# Reshaping a minibinder against a Geoalkalibacter IraD/Gp25-like protein

The binder covers a surface of helices and loops on an IraD/Gp25-like domain-containing protein from Geoalkalibacter, where aliphatic and aromatic side chains lie among histidines and charged residues. All structures and binding outcomes below are computationally predicted, not measured.

Target sequence: MALFDILTGSGYPQDDSSTRAALDSVQTHLQRLFNTRRGSLVHLPDYGLPDIGAVYENLPYSVDDLARQVRLLIERYEPRLSAVRVRRLGSVGDDRRIHLEVAASLVSVGDVRFRTVFESAGSAQVNARGVRSHHA

Starting binder, 83 residues: SPLDLTIEEAYRRVERVVKELKEKGEVDPEAEIELVEIVDLGGGVIMAVFKVRVNDEYDLYILFFIEDGRIVPSNAILRRKPQ

The predicted pose of the binder on its target:
């Protein structure tokens, strides 16, 4: 994508190091997106997640809505990912963490997965879990 | 300041992108680049938001993330204007 290349100063991934850089870039952006509170930006008021407190008040029933909101945010704000699917991983345990899997296609890389863990304080941690090349 | 210099570099990158988009007919040929927000996201990350007119229906928003005085990977979002 020419626009993205110019903005980042990088080209499309061409090897394993370029693939890792693209994964790290997306992982970092998702981390920021999920840790930004909706309403913080005047010109992009839907950037970020709503207050997670309501999710925690309605556990476990609210996890599917969180997964839906995560999917919609990625579709809106991370154009390098397509075919985005978000599903719950297991049930909410005693630590009250919510685990989601983000599965998507990363442009010029292939199928990717991210594990997203939400904590009751409202923070989210995003970690890439794997890559499956379109040519594999 | 180091932040000001980094924002100037981000602006220059936006200028290059917008020049190419104008040549391709993808944005308003007379569009100006507006720096519309600078937001502290916490954790040492600042986001700079640039706005560029596409046409009567759409604006392009370009997001730059600045960490420790350096530009890190950026994103661009096409948004429909409010009615």
């Amino acid at each position: 994508m020419a626009l993205f290349d110019i903005l980042t100063g990088s080209g499309y991934p061409q090897d394993d190091s370029s693939t890792r850089a693209a994964l790290d870039s997306v992982q970092t952006h998702l981390q920021r997106l999920f840790n930004t509170r909706r309403g913080s930006l005047v010109h992009l008021p839907d950037y970020g997640l709503p207050d997670i407190g309501a999710v925690y008040e309605n556990l476990p029933y609210s996890v599917d809505d969180l997964a839906r909101q995560v999917r919609l945010l990625i579709e809106r704000y991370e154009p390098r990912l397509s075919a985005v699917r978000v599903r719950r991983l297991g049930s909410v345990g005693d630590d009250r963490r919510i685990h989601l899997e983000v599965a998507a296609s990363l442009v010029s890389v292939g199928d990717v997965r991210f594990r997203t863990v939400f904590e009751s304080a409202g923070s989210a941690q995003v970690n890439a879990r794997g890559v499956r090349s379109h040519h594999a | 300041s180091p932040l000001d210099l980094t924002i100037e570099e981000a602006y220059r990158r936006v200028e290059r992108v917008v020049k190419e988009l104008k040549e391709k007919g993808e944005v308003d040929p007379e569009a100006e680049i507006e720096l519309v927000e600078i937001v502290d996201l916490g954790g040492g990350v600042i986001m700079a938001v640039f706005k560029v007119r596409v046409n009567d229906e759409y604006d392009l928003y370009i997001l730059f993330f600045i960490e420790d005085g350096r530009i890190v990977p950026s994103n661009a979002i096409l948004r429909r204007k409010p009615q």

Each step applies its swaps to the best design so far.

## Step 1: K51R + S74P

Binder K51, on strand 2, has no steady target contact, while loop residue S74 grazes target F4, L7 and T8. The pair is favored by the calculation and carried forward. R51 only brushes target H43, and P74 rests against target H29, although binder I62, F64 and P73 lose packing contacts. Proline may steady the loop, but neither swap is tested alone.

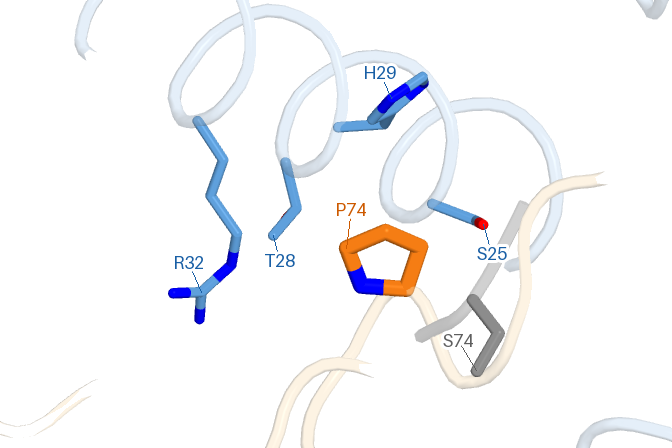
S74P beside target S25, T28, H29 and R32, with the old side chain gray, the new one orange and target residues blue. Here and below, any dashes link polar atoms that lie close in one sampled model; only those that persist from model to model count as bonds in the text.

## Step 2: E37R + A76S

Binder E37, on strand 1, lies against target L41 and V42 and hydrogen-bonds to the target's V42 and H43 backbone and H43 side chain. Binder A76, on strand 5, touches target L7. Predicted binding is greatly reduced, and the pair is dropped. No reliable pose emerges. Arginine's side chain cannot accept hydrogen bonds as glutamate's does, a plausible cause, though A76S may contribute.

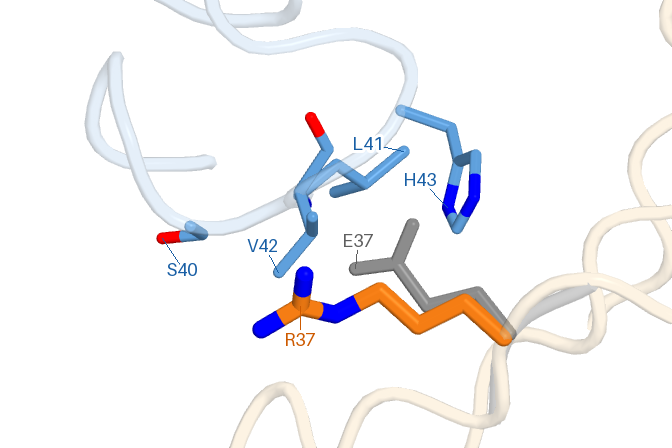
E37R laid onto the earlier pose, near target S40, L41, V42 and H43.

## Step 3: E20D

On helix 1, binder E20 just reaches target I6. Predicted binding is essentially unchanged, so E20 stays. The shorter aspartate makes no steady contact, suggesting that this light touch contributes little.

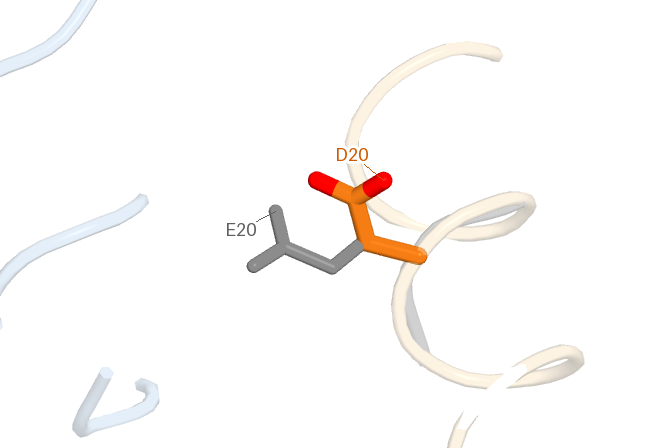
E20D, with no target residue close enough to draw.

## Step 4: E37T + R79N

Binder E37 hydrogen-bonds to the target loop at V42 and H43, while binder R79, on strand 5, leans on target R76 and Y77. The calculation strongly disfavors the pair, which is discarded. The binder cannot be placed with confidence. Both replacements are shorter and may fall short of their partners.

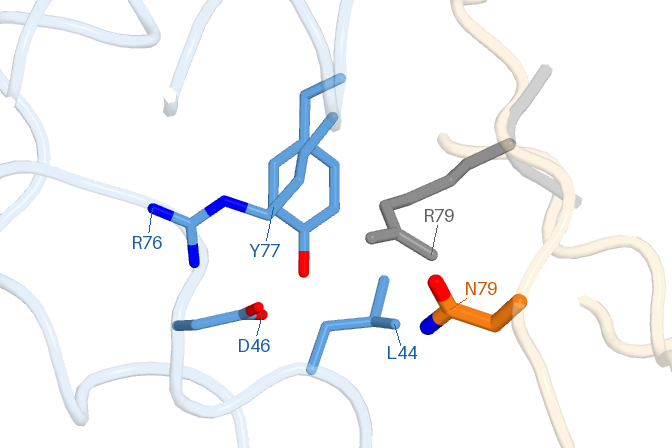
R79N laid onto the earlier pose, near target L44, D46, R76 and Y77.

## Step 5: N75M

Binder N75, on strand 5, has no steady contact in the best design so far. Predicted binding is reduced, and asparagine remains. Methionine reaches target F4, H29, P79 and R80, and the pose shifts, bringing binder L60 and I62 onto target L3 and L7. The longer side chain may gain these contacts at the expense of overall fit.

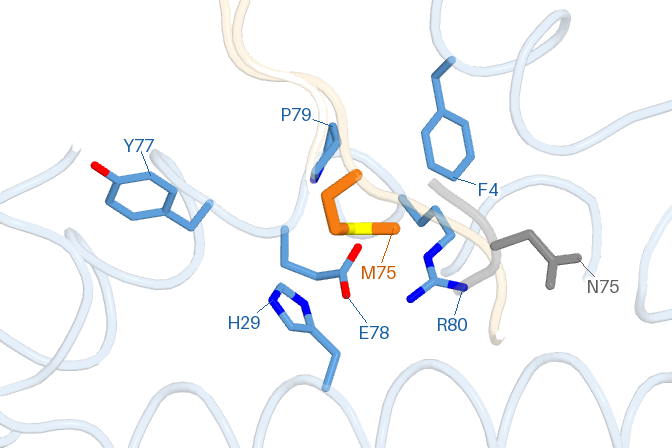
N75M among target F4, H29, Y77, E78, P79 and R80.

## Step 6: E37K + Y61H

Binder E37 hydrogen-bonds to target V42 and H43, and binder Y61, on strand 3, covers target H43 and L44. The pair is heavily disfavored by the calculation and set aside. No dependable pose is found. Losing the carboxylate is again a likely cause, though the smaller ring at position 61 could also matter.

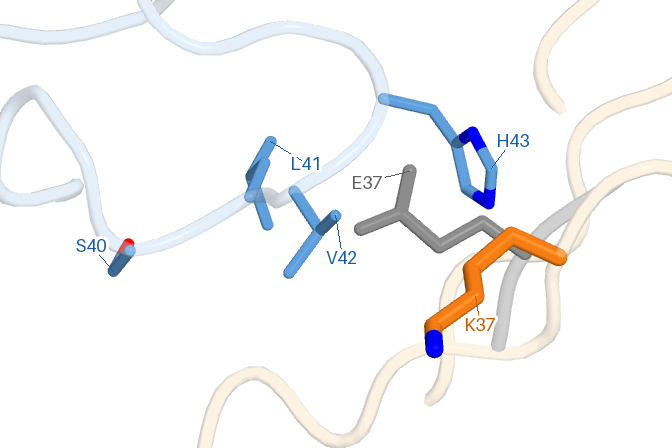
E37K near target S40, L41, V42 and H43.

## Step 7: F65Y + P74K

Binder F65, on strand 3, lies against target H29 and R32, and binder P74 meets the same histidine. Predicted binding falls sharply, so neither swap is kept. In a shifted pose, Y65 hydrogen-bonds to target H29 and Y47, while K74 merely skims target Y12 and P13. The new hydrogen bonds apparently fail to offset the altered fit or the loss of proline's rigidity.

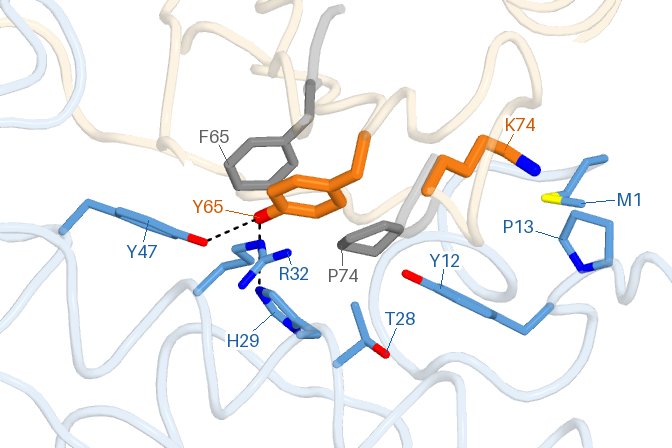
F65Y + P74K with target residues including Y12, P13, H29, R32 and Y47.

## Step 8: V36Y

Binder V36, on strand 1, sits against target H43. This swap is strongly disfavored by the calculation, and valine stays. With no reliable pose to inspect, one inference is that tyrosine is too bulky for the space beside the histidine.

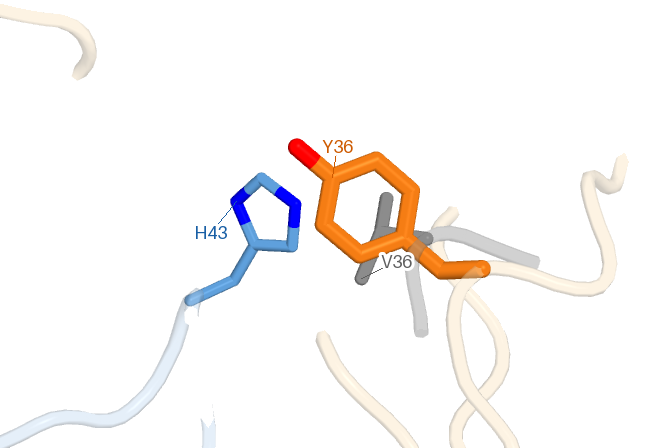
V36Y beside target H43.

## Step 9: E37M

Binder E37, hydrogen-bonded to target V42 and H43, now changes alone. Predicted binding is reduced, and the swap is dropped. Methionine touches target L41, H43 and L44 but makes none of those hydrogen bonds, and binder M47 loses target L41. Nonpolar packing seems a poor substitute for the carboxylate, consistent with the earlier paired swaps here.

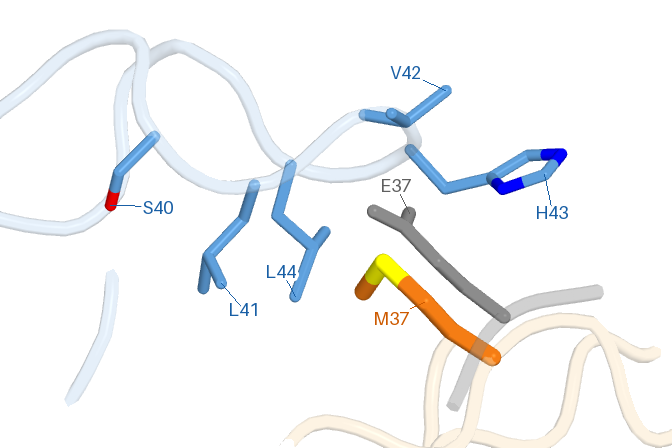
E37M along target S40, L41, V42, H43 and L44.

## Step 10: P73A

Binder loop residue P73 hydrogen-bonds through its backbone to target R32. Predicted binding is improved, and the swap is carried forward. Alanine settles against target T28 and H29. Binder I62 and F64 regain target L7, while binder F65 trades target H29 for Y47. Removing proline's constraint may let strand 3 seat better.

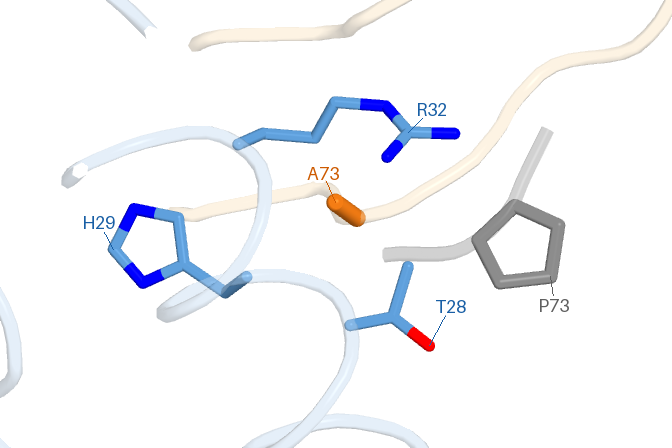
P73A near target T28, H29 and R32.

## Step 11: E67D + N75E

Binder E67, on strand 3, forms a salt bridge with target R32. Binder N75 now touches target F4 and H29 and hydrogen-bonds to that histidine and the backbone of target Y77. The calculation strongly disfavors the pair, so it is discarded. No trustworthy pose results. Aspartate may be too short for the salt bridge, and the new glutamate may disrupt the hydrogen bonds at position 75.

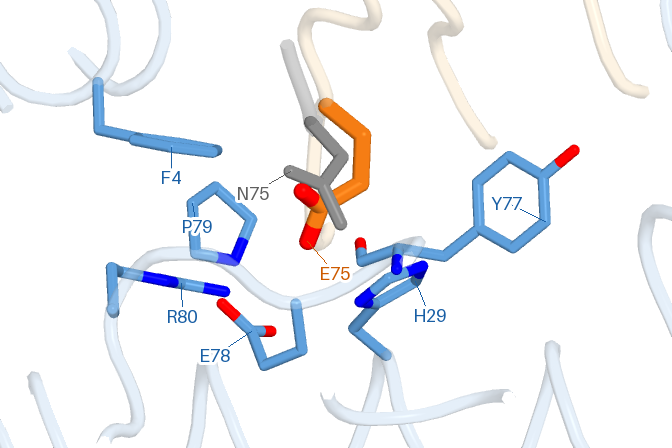
N75E with target F4, H29, Y77, E78, P79 and R80.

## Step 12: D28P

Binder D28 lies in a loop without steady target contact. Predicted binding stays about level, and the swap is not kept. Proline makes no steady contact either, which probably explains the indifference.

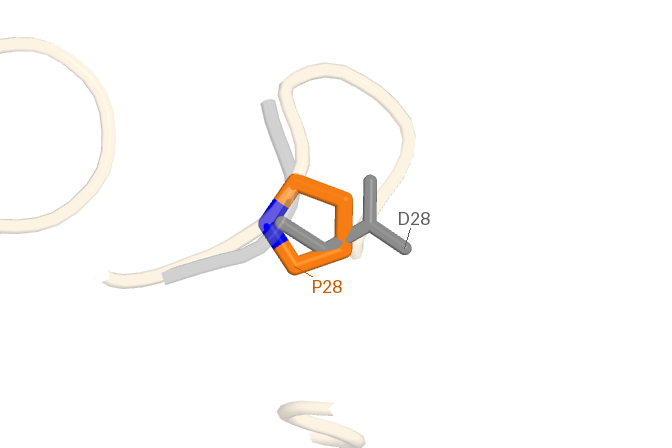
D28P, with no target residue near enough to show.

## Step 13: V72L + N75E

Binder V72, on strand 4, grazes target T28 and R32, while binder N75 hydrogen-bonds to target H29 and Y77. Predicted binding is greatly reduced, and both swaps are dropped. L72 only brushes target R32. E75 forms a salt bridge with target R80 but loses those hydrogen bonds and approaches the like charge of target E78. Binder R13 also loses target L7 and T8. These costs plausibly outweigh the salt bridge, though V72L may share responsibility.

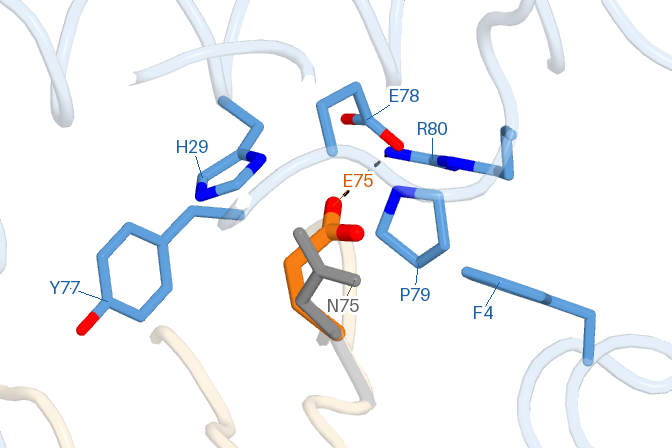
N75E near target residues including H29, E78 and R80.

## Step 14: N75S + I77A

Binder N75 hydrogen-bonds to target H29 and Y77, and its strand 5 neighbor I77 rests on that tyrosine. The calculation favors the pair, and both swaps are carried forward. Serine preserves the hydrogen bonds, and alanine still touches target Y77. Binder R13 gains target I6, and the backbone of binder P74 hydrogen-bonds to target R80. Together, the smaller side chains may permit a closer fit.

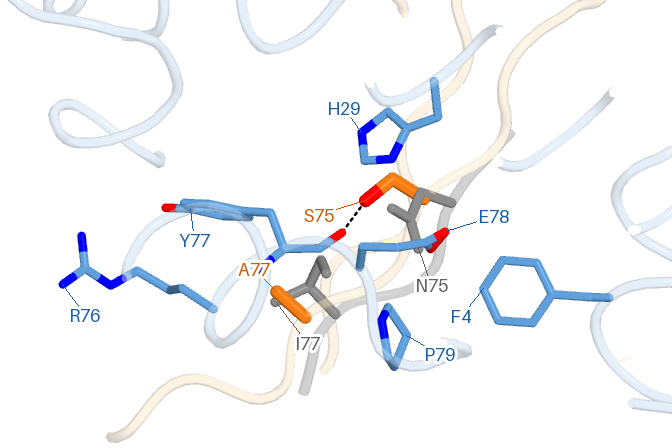
N75S + I77A beside target F4, H29, R76, Y77, E78 and P79.

## Step 15: M47L

Binder M47, on strand 2, spans target L41 and Y47. The calculation shows no clear preference, so methionine stays. Leucine keeps only target L41, while binder V72 gains target T28, changes that may roughly cancel.

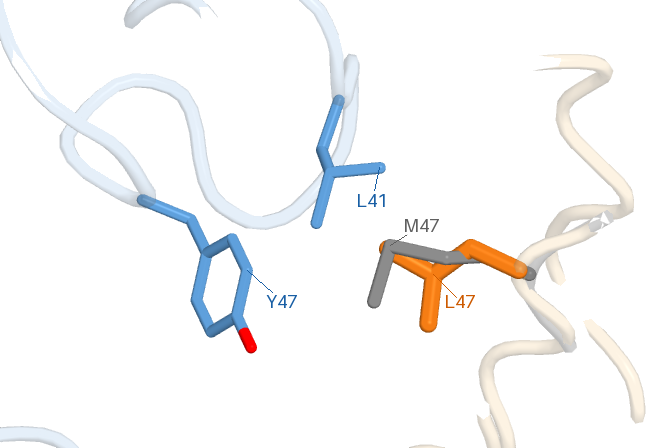
M47L beside target L41 and Y47.

## Step 16: F64L + A73L

Binder F64, on strand 3, contacts target L7, and binder A73 sits against target T28 and H29. Predicted binding drops steeply, and neither swap is kept. L64 has no steady contact, while L73 extends to target S25. Binder L21 and A76 gain contacts, but binder R13 loses target I6 and L7. Loss of the aromatic ring, added bulk in the loop, or both may unsettle the interface.

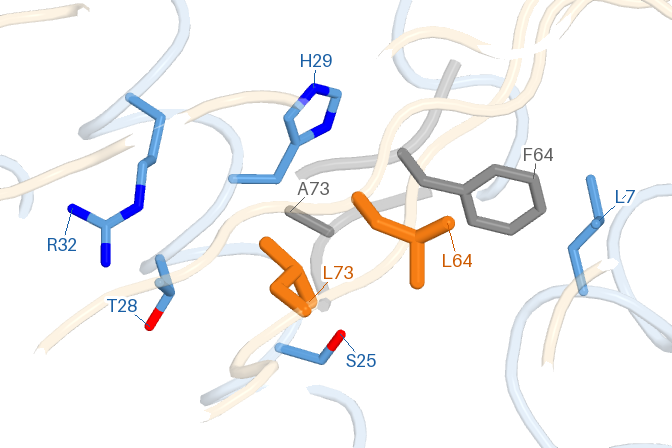
F64L + A73L with target L7, S25, T28, H29 and R32.

## The resulting design

The best design overall comes from step 14 and carries K51R + P73A + S74P + N75S + I77A. Its predicted binding is greatly improved over the start, and its interface is modelled with confidence.

Final binder: SPLDLTIEEAYRRVERVVKELKEKGEVDPEAEIELVEIVDLGGGVIMAVFRVRVNDEYDLYILFFIEDGRIVAPSAALRRKPQ

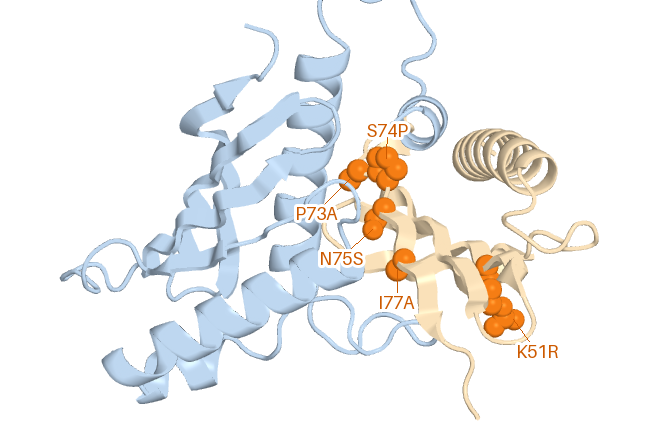
The whole final complex, with the target pale blue, the binder pale orange and side chains that differ from the start as orange spheres.

## What this target wants from a binder

At the target loop from L41 to Y47, the predictions favor glutamate at binder position 37, hydrogen-bonding amid packing from binder V36, V39, M47, V49, Y61 and L63. Leucine is tolerated at binder position 47.

The target's helical L3, I6 and L7 take nonpolar cover from binder V17, L21, I62 and F64, with binder R13 bonding to the backbone there. Binder F65 lies against target R32 and Y47, and salt bridges join binder E67 to target R32 and binder R79 to target D46.

Around target H29 and Y77, the predictions favor a compact binder segment: alanine at 73, proline at 74, and a small hydrogen-bonding serine at 75 together with alanine at 77. They disfavor binders that replace E37, put a large ring at 36, or carry methionine or glutamate at 75, even when new contacts appear.